# Reading a nanobody interface through its side chains

The starting design was a 114-residue nanobody directed at a lipocalin-like protein from Breznakibacter xylanolyticus.

Target sequence: MMKTIKMFGLLLMATLVFASCSKDDDDDAADVAGTKWETTYFYSYTKEGEYEDTDEYKTPTELKNEGEYEIIEFKSNKDFYIDNEKLGTWSQAGSTISVTIVYEGETIKKSFQISGNSITFNRDDSNKDTVYTETVIYTKMN

Starting nanobody: QVQLVESGGGLVQVGGSLRLSCVVSGSVASMSAIGWYRQAPGKRREMVADIFRKVLPNYAGSVKGRFTISRDNAKKTSYLQMNNVKPEDTGVYYCRLESWVDYWGQGTQVTVSS

Computed backbone of the complex, before any changes:
């Protein structure tokens, strides 16, 4: 098996999302329609044999310099935008946000959890030879 | 829209060197997950090298020690330095940026002649 760390695929707990996504959206404090969110935190952990490393970026300057800063937007018409480019559509059930992206004939689905003014994305691209995990936090923009 | 443009391809003699460039343009693009792939005539596209975050670069076995991938975030550019090229290195070289989706360039032809 080759160490092809999946470089993309916000591999959130998709199966958990299906189990927990039955709750109806019921208040405007959790409603993301018409809102923009910016990256405010990045963390990653890598372990491969004896090699072990962490990265953590907590300021706009760090995030931008490392290419981890972006603005995501949940348009009221259900369009999902990243850095002013439409990439797919979104839906929301309670605290769970689902995004569907169709690109060059492939459909990509991601699910995310919202808590207050934060959206947390967790990614685990580990395989038998390499541990890789990351956390990205987006914060609601005014 | 994100666009990737490769350049630097061409004719190179066996044992020679080439440097390929991939410039990323459009909305703010993360350079944290960028790689190079190649496709020889009649073959499947294969990974050549990639950089993922600050993880050490990964290389296909056939190019280890001869090729070097690098990234310049300020210029939004990835480079593939190809040294000691062999006939089997002939093909179209594509850069790939992995983001929410995979973005691909149009490719640049590398032809190794003896």
């Amino acid at each position: 098996m080759m160490k092809t760390i999946k470089m993309f695929g916000l591999l959130l707990m998709a199966t958990l999302v299906f189990a927990s996504c039955s709750k109806d959206d019921d208040d405007d404090a959790a409603d993301v329609a018409g809102t923009k969110w910016e990256t405010t935190y990045f963390y990653s952990y890598t372990k491969e044999g004896e090699y072990e490393d962490t990265d953590e970026y907590k300021t706009p300057t760090e995030l931008k310099n490392e290419g981890e800063y972006e603005i995501i937007e949940f348009k009221s018409n259900k369009d999902f935008y990243i850095d002013n480019e439409k990439l797919g559509t979104w839906s929301q059930a309670g605290s769970t946000i689902s995004v569907t992206i169709v690109y060059e004939g492939e459909t990509i689905k991601k699910s995310f959890q919202i808590s207050g003014n934060s959206i947390t994305f967790n990614r685990d691209d580990s395989n038998k030879d390499t541990v890789y995990t990351e956390t990205v936090i987006y914060t609601k923009m005014n | 829209q994100v666009q990737l443009v490769e350049s630097g391809g061409g004719l190179v003699q066996v044992g020679g060197s080439l440097r390929l460039s991939c410039v990323v343009s459009g909305s703010v693009a993360s350079m944290s997950a960028i790689g190079w792939y190649r496709q020889a005539p009649g073959k499947r596209r294969e990974m050549v090298a990639d950089i993922f975050r600050k993880v050490l670069p990964n290389y296909a076995g056939s190019v280890k020690g001869r090729f070097t991938i690098s990234r310049d975030n300020a210029k939004k550019t990835s480079y593939l330095q190809m040294n000691n090229v062999k006939p089997e290195d002939t093909g179209v070289y594509y850069c790939r940026l992995e983001s929410w989706v995979d973005y691909w360039g149009q490719g640049t032809q590398v032809t190794v002649s003896s």

Numbering runs sequentially along each chain, not by an antibody scheme. All structures and outcomes were computed, and none was measured.

All three binding loops met the target. In CDR1, Ser30 hydrogen-bonded to the backbone of target Gly67. In CDR2, Arg53 and Lys54 paired with acidic target residues. In CDR3, Trp100 lay against the target's strands. Below, swapped residues are always the binder's, and the residues they touch are the target's.

## Candidate 1

The swap was tryptophan 100 to valine. The tryptophan had packed against target Phe80, Ile82, Leu87, Ile101 and Phe112, and hydrogen-bonded to Glu70. Predicted affinity fell sharply relative to the starting design. No reliable pose emerged, probably because valine is too small to cover this broad hydrophobic surface.

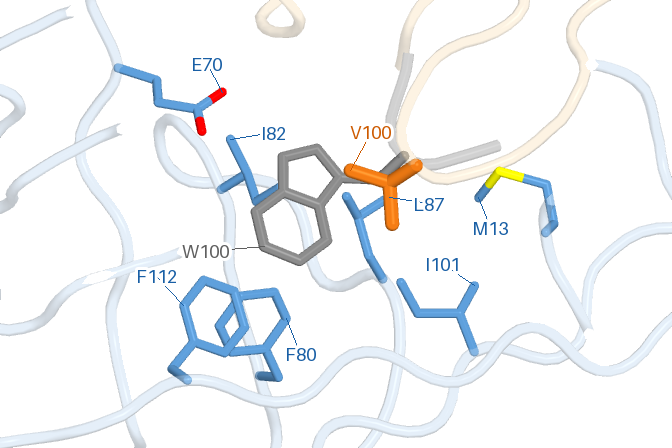
Tryptophan 100 to valine near target Phe80, Ile82 and Phe112, with the old side chain gray, the new one orange and target residues blue. In every panel, a dashed line is a polar contact in that particular model; the text counts only contacts that most of the models share.

## Candidate 2

This candidate combined arginine 96 to asparagine, glutamate 98 to valine and valine 101 to tryptophan. Arg96 had no steady contact, Glu98 formed a salt bridge with target Arg123, and Val101 touched target Tyr103. The swaps greatly reduced predicted binding. The placement became uncertain, and lost charge pairing could not be separated from added bulk as the cause.

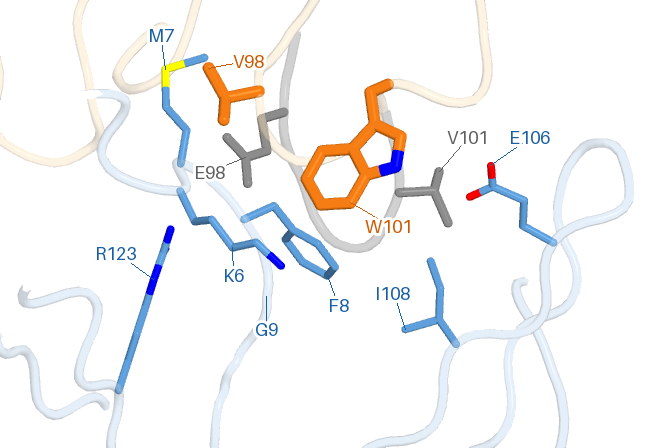
Glutamate 98 to valine and valine 101 to tryptophan, laid onto the earlier pose near target Met7, Ile108 and Arg123.

## Candidate 3

The swaps were phenylalanine 52 to leucine, aspartate 102 to valine and tyrosine 103 to asparagine. Phe52 had touched target Met7, Arg123 and Tyr132. Binder Tyr103 rested on target Tyr103, which Asp102 grazed. The target was predicted to find this a looser partner. No trustworthy pose resulted, though removing two aromatic rings may have cost packing.

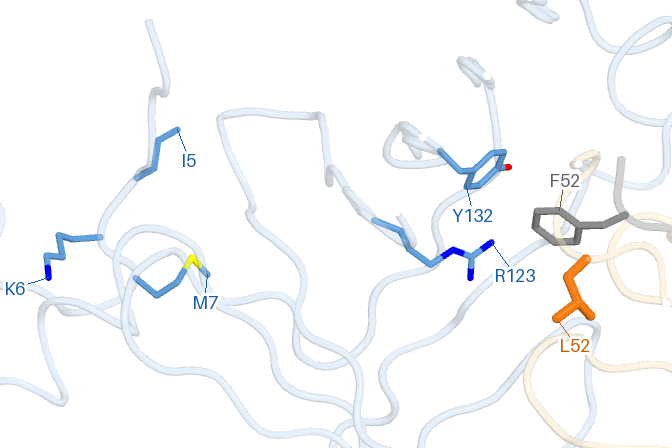
Phenylalanine 52 to leucine near target Met7, Arg123 and Tyr132.

## Candidate 4

Here the swap was arginine 53 to isoleucine. The arginine had packed against target Phe42 and Tyr132 and formed salt bridges with Glu68 and Glu134. Predicted binding went down, and the pose was uncertain. Isoleucine can pack but cannot pair with carboxylates, which likely mattered in these surroundings.

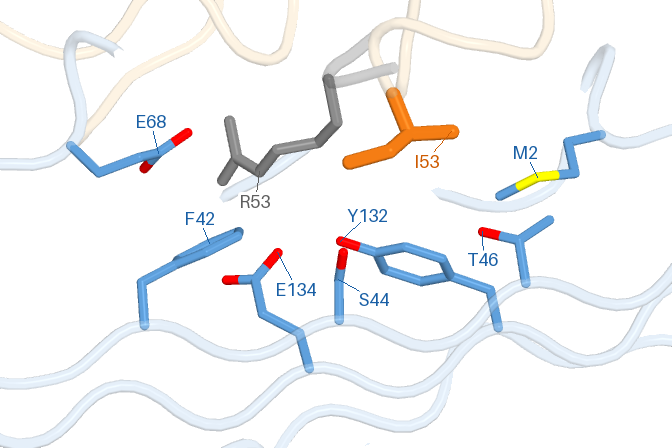
Arginine 53 to isoleucine near target Phe42, Glu68, Tyr132 and Glu134.

## Candidate 5

The swap of serine 30 to histidine replaced a hydrogen-bond partner of the target's Gly67 backbone. The result was an improvement in predicted binding, and this became the best design so far.

His30 bonded to Gly67 through its own backbone and packed against target Phe121. The pose shifted, bringing binder Ser27 to target Asp83 and binder Ser32 to target Arg123. A ring that is also polar probably suited this mixed aromatic and charged site.

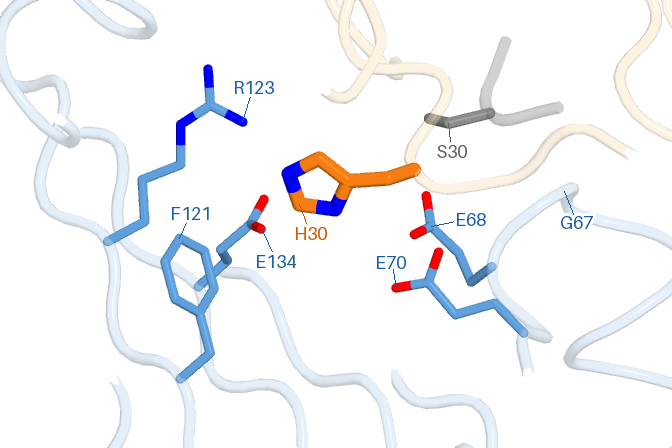
Serine 30 to histidine near target Gly67, Glu70 and Phe121, with the old binder laid onto the new pose.

## Candidate 6

This candidate combined phenylalanine 52 to isoleucine, valine 55 to glycine and asparagine 58 to arginine. Phe52 had rested on target Leu10 and Tyr132, while the other two lacked steady contacts. The best design so far was predicted to be outperformed, so all three swaps were kept.

In a shifted pose, Ile52 packed against target Thr46 and Tyr132, and the Gly55 backbone bonded to Tyr51. Arg58 formed a salt bridge with Glu48 and a hydrogen bond to Thr130. Added charge pairing and a more flexible backbone may both have helped, but neither was tested alone.

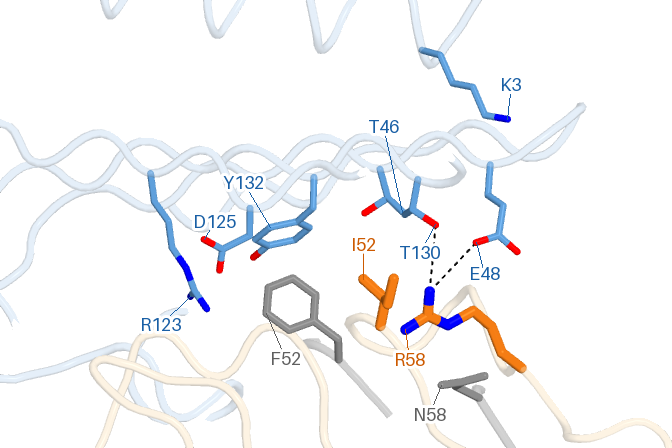
Phenylalanine 52 to isoleucine and asparagine 58 to arginine near target Thr46, Glu48, Thr130 and Tyr132.

## Candidate 7

The swap of lysine 54 to tyrosine replaced a residue salt-bridged to target Glu66. Computed affinity dropped steeply against the best design so far. The tyrosine only brushed target Asp55, and binder Gly55 lost its bond to Tyr51. This acidic stretch probably preferred a flexible positive side chain to a neutral ring.

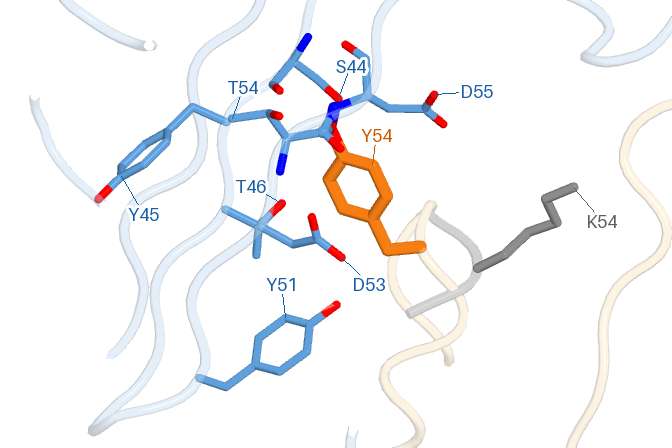
Lysine 54 to tyrosine near target Tyr51, Asp53 and Asp55.

## Candidate 8

The swaps were histidine 30 to serine and arginine 53 to glycine. His30 by now hydrogen-bonded to target Glu70, Glu134 and Tyr138 and packed against Phe121 and Val136. Arg53 still paired with Glu68. Together the swaps weakened predicted binding severely. The pose moved, leaving Ser30 against target Gly67 and Gly53 with little contact. Two well-connected side chains went at once, so either could have contributed.

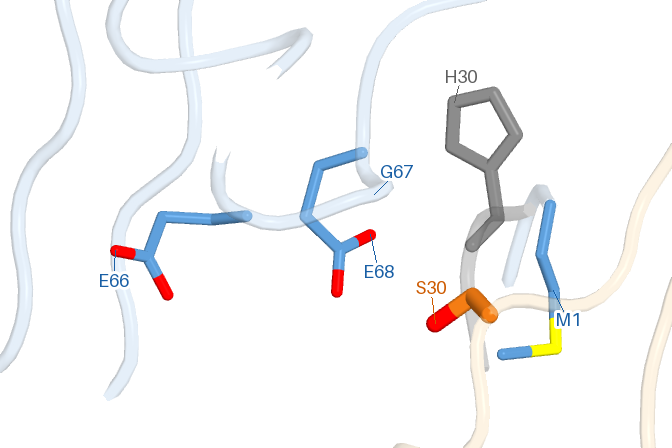
Histidine 30 to serine near target Gly67 and Glu68, with the old binder laid onto the new pose.

## Candidate 9

This candidate combined serine 32 to lysine, isoleucine 52 to leucine and arginine 53 to glycine. All three had touched target Tyr132, with Ser32 also bonding to Arg123 and Arg53 to Glu68. The target was predicted to find it a roughly unchanged partner, and the swaps were not kept.

Lys32 bonded to the backbone of target Asp125, and Leu52 reached Thr46, Glu48 and Thr130. These contacts may have offset the missing arginine. Since Gly53 was tolerated here, losing His30 probably mattered in candidate 8.

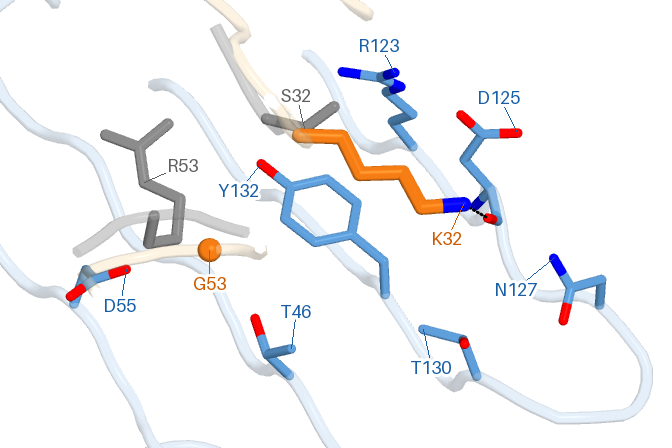
Arginine 53 to glycine and serine 32 to lysine near target Thr46, Asp125 and Tyr132.

## Candidate 10

The swaps were alanine 29 to leucine, leucine 56 to lysine and tyrosine 103 to methionine. Ala29 had rested on target Glu68 and Glu70, Leu56 on Glu48 and Tyr51, and binder Tyr103 on target Tyr103. Predicted binding went far down. With no dependable pose, the contacts offered no explanation.

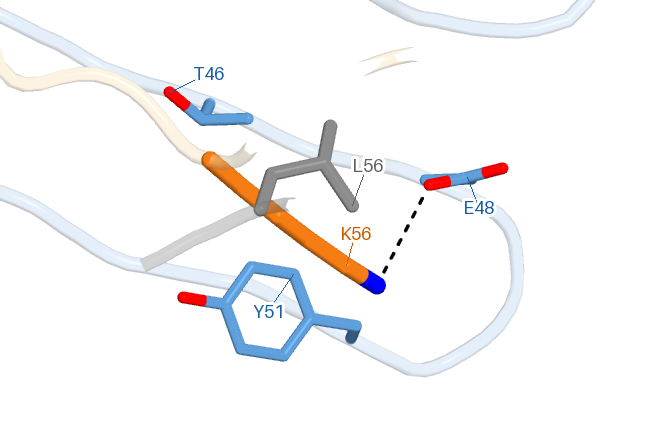
Leucine 56 to lysine near target Thr46, Glu48 and Tyr51.

## Candidate 11

This candidate combined histidine 30 to tyrosine, leucine 56 to isoleucine and tyrosine 103 to asparagine. These positions had contacted the target's Glu70 and Phe121, its Tyr51, and its Tyr103, respectively. A large decline in predicted binding followed, without a settled pose. Tyrosine may have been too long for the histidine's site, but the other swaps clouded that inference.

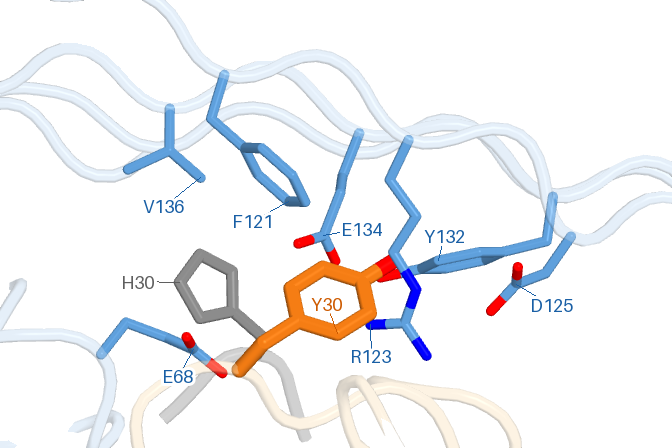
Histidine 30 to tyrosine, laid onto the earlier pose near target Phe121, Glu134 and Val136.

## Candidate 12

The swap of serine 99 to tyrosine changed a residue that only grazed target Arg123. The best design so far was predicted to remain much the better binder. Tyr99 gained a hydrogen bond to target Glu70, but the pose shifted, and binder Ala29 and His30 lost contacts with Glu68. The large ring probably displaced CDR1, costing more than its bond returned.

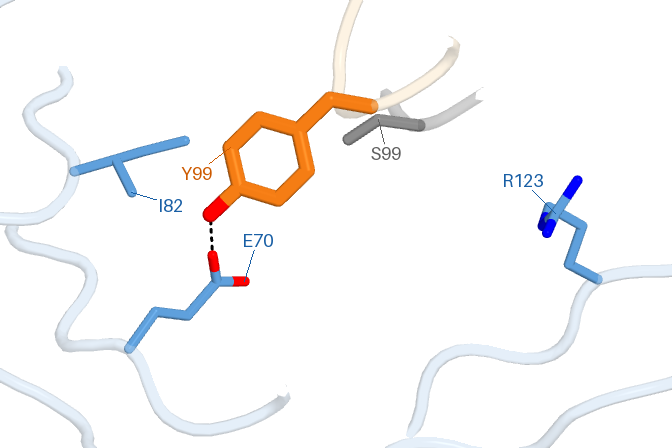
Serine 99 to tyrosine near target Glu70, Ile82 and Arg123.

## Candidate 13

The swaps were histidine 30 to methionine and arginine 53 to valine, replacing partners of target Glu70 and Glu68, respectively. Modelled affinity fell far below that of the best design so far. Met30 still packed against target Phe121 but made no hydrogen bonds, and Val53 only skimmed nearby aromatic rings. Hydrophobic contact alone apparently could not replace the pair's polar bonds.

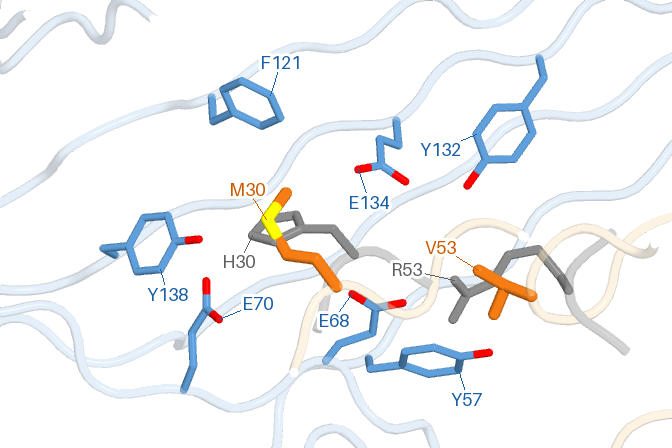
Histidine 30 to methionine and arginine 53 to valine near target Glu68, Glu70, Phe121 and Tyr132.

## Candidate 14

This candidate combined serine 27 to threonine, arginine 53 to serine and arginine 58 to histidine. The old residues had bonded to target Asp83, Glu68 and Glu48, respectively. The swaps sharply reduced predicted binding. Thr27 merely packed against Asp83, Ser53 made little contact, and His58 offered Glu48 only a hydrogen bond. Removing two positive charges from an acidic interface was a plausible cause.

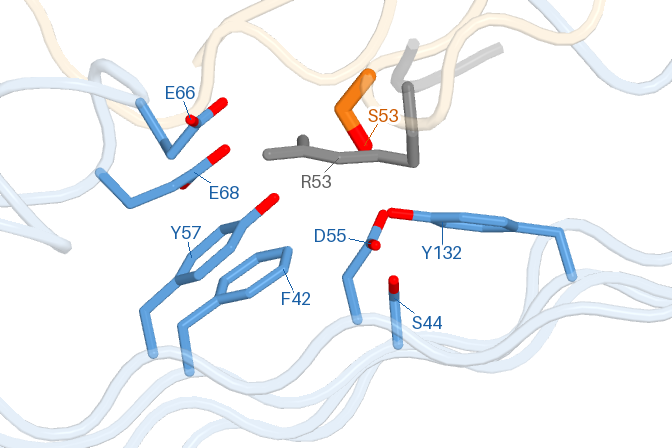
Arginine 53 to serine near target Phe42, Asp55, Glu68 and Tyr132.

## Candidate 15

The swaps were histidine 30 to serine, arginine 53 to glycine and glycine 55 to valine. These residues had bonded to target Glu70, Glu68 and Tyr51, respectively. The target was predicted to find this a far looser partner. In a shifted pose, Ser30 bonded to target Gly67 and Glu68, while the other two hardly made contact. As in candidate 8, serine apparently could not reach the histidine's partners.

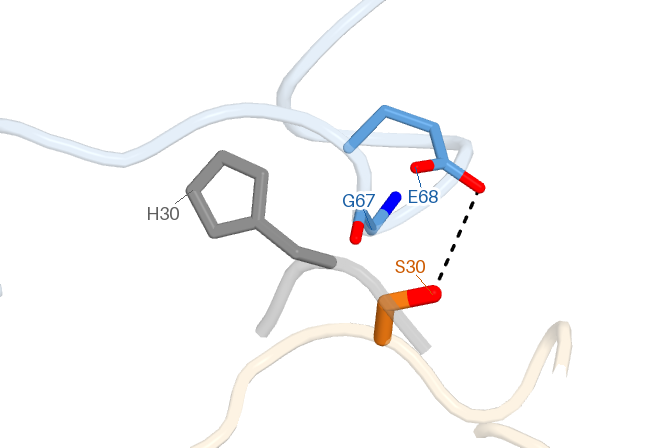
Histidine 30 to serine near target Gly67 and Glu68, with the old binder laid onto the new pose.

## Candidate 16

This candidate combined alanine 29 to serine, histidine 30 to serine and isoleucine 52 to phenylalanine. The first two had both touched target Glu70, and Ile52 had packed against Thr46 and Tyr132. Predicted binding went down steeply. The serines bonded to the backbone of the target's Gly67 to Tyr69 loop, and Phe52 kept only Tyr132. With Arg53 still present, suspicion again fell on losing His30, although that swap was not isolated.

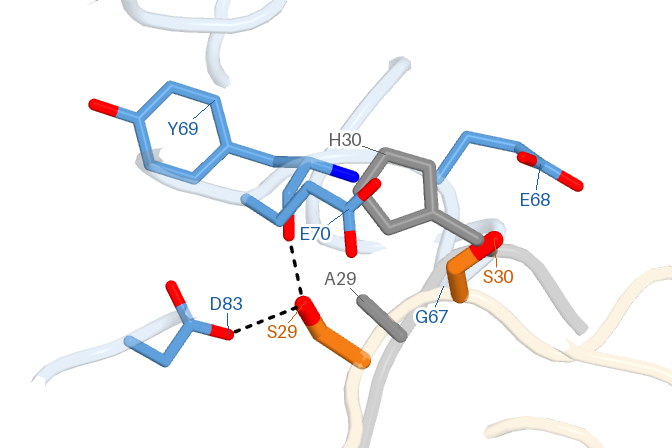
Histidine 30 to serine and alanine 29 to serine near target Gly67, Glu68 and Tyr69, with the old binder laid onto the new pose.

## Candidate 17

The swaps were serine 32 to alanine and proline 57 to lysine. Ser32 had bonded to target Arg123 and packed against Tyr132, while Pro57 had no steady contact. Predicted binding improved, and both swaps were kept.

Ala32 retained Tyr132, and Lys57 found no steady partner. Binder Arg53 regained bonds to target Tyr132 and Glu134, while binder Glu98 no longer lay near the like-charged target Asp125. The benefit was probably indirect and could not be assigned to either swap.

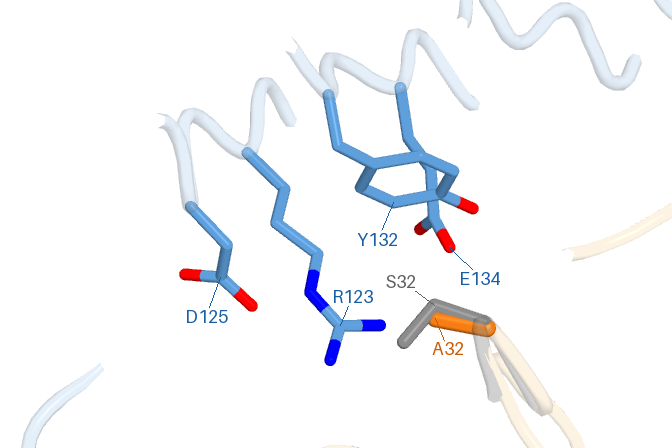
Serine 32 to alanine near target Arg123, Tyr132 and Glu134.

## The resulting design

Candidate 17 was the best overall, with a confidently modelled interface and far stronger predicted binding than the start. It carried the new residues His30, Ala32, Ile52, Gly55, Lys57 and Arg58.

Final sequence: QVQLVESGGGLVQVGGSLRLSCVVSGSVAHMAAIGWYRQAPGKRREMVADIIRKGLKRYAGSVKGRFTISRDNAKKTSYLQMNNVKPEDTGVYYCRLESWVDYWGQGTQVTVSS

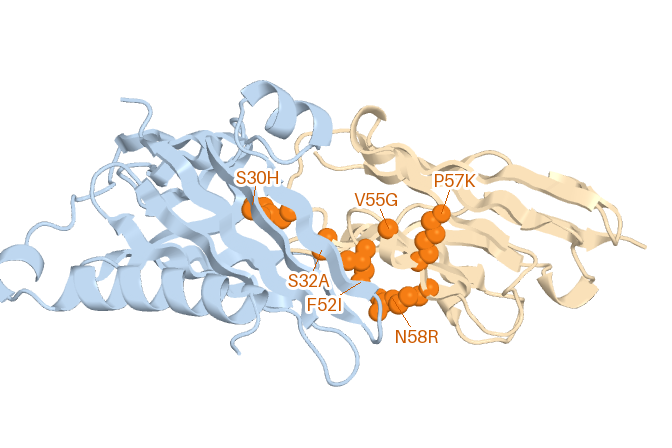
The whole final complex, with the target pale blue, the binder pale orange and side chains that differ from the start as orange spheres.

## What this target wants

The predictions favored a large hydrophobic side chain, tryptophan, at binder position 100, against target Phe80, Ile82, Leu87 and Phe112. At position 30 they favored histidine, which packed against target Phe121 while bonding to Glu70 and Tyr138.

In CDR2 they favored positive residues facing target carboxylates: Arg53 by Glu68 and Glu134, Lys54 by Asp53, and Arg58 by Glu48. Arg53 proved replaceable only once, alongside two other swaps. Ile52, Gly55, Ala32 and Lys57 were supported only in combination.

The predictions argued against shrinking Trp100, replacing His30, stripping positive charge from CDR2, or placing tyrosine at binder position 54 or 99.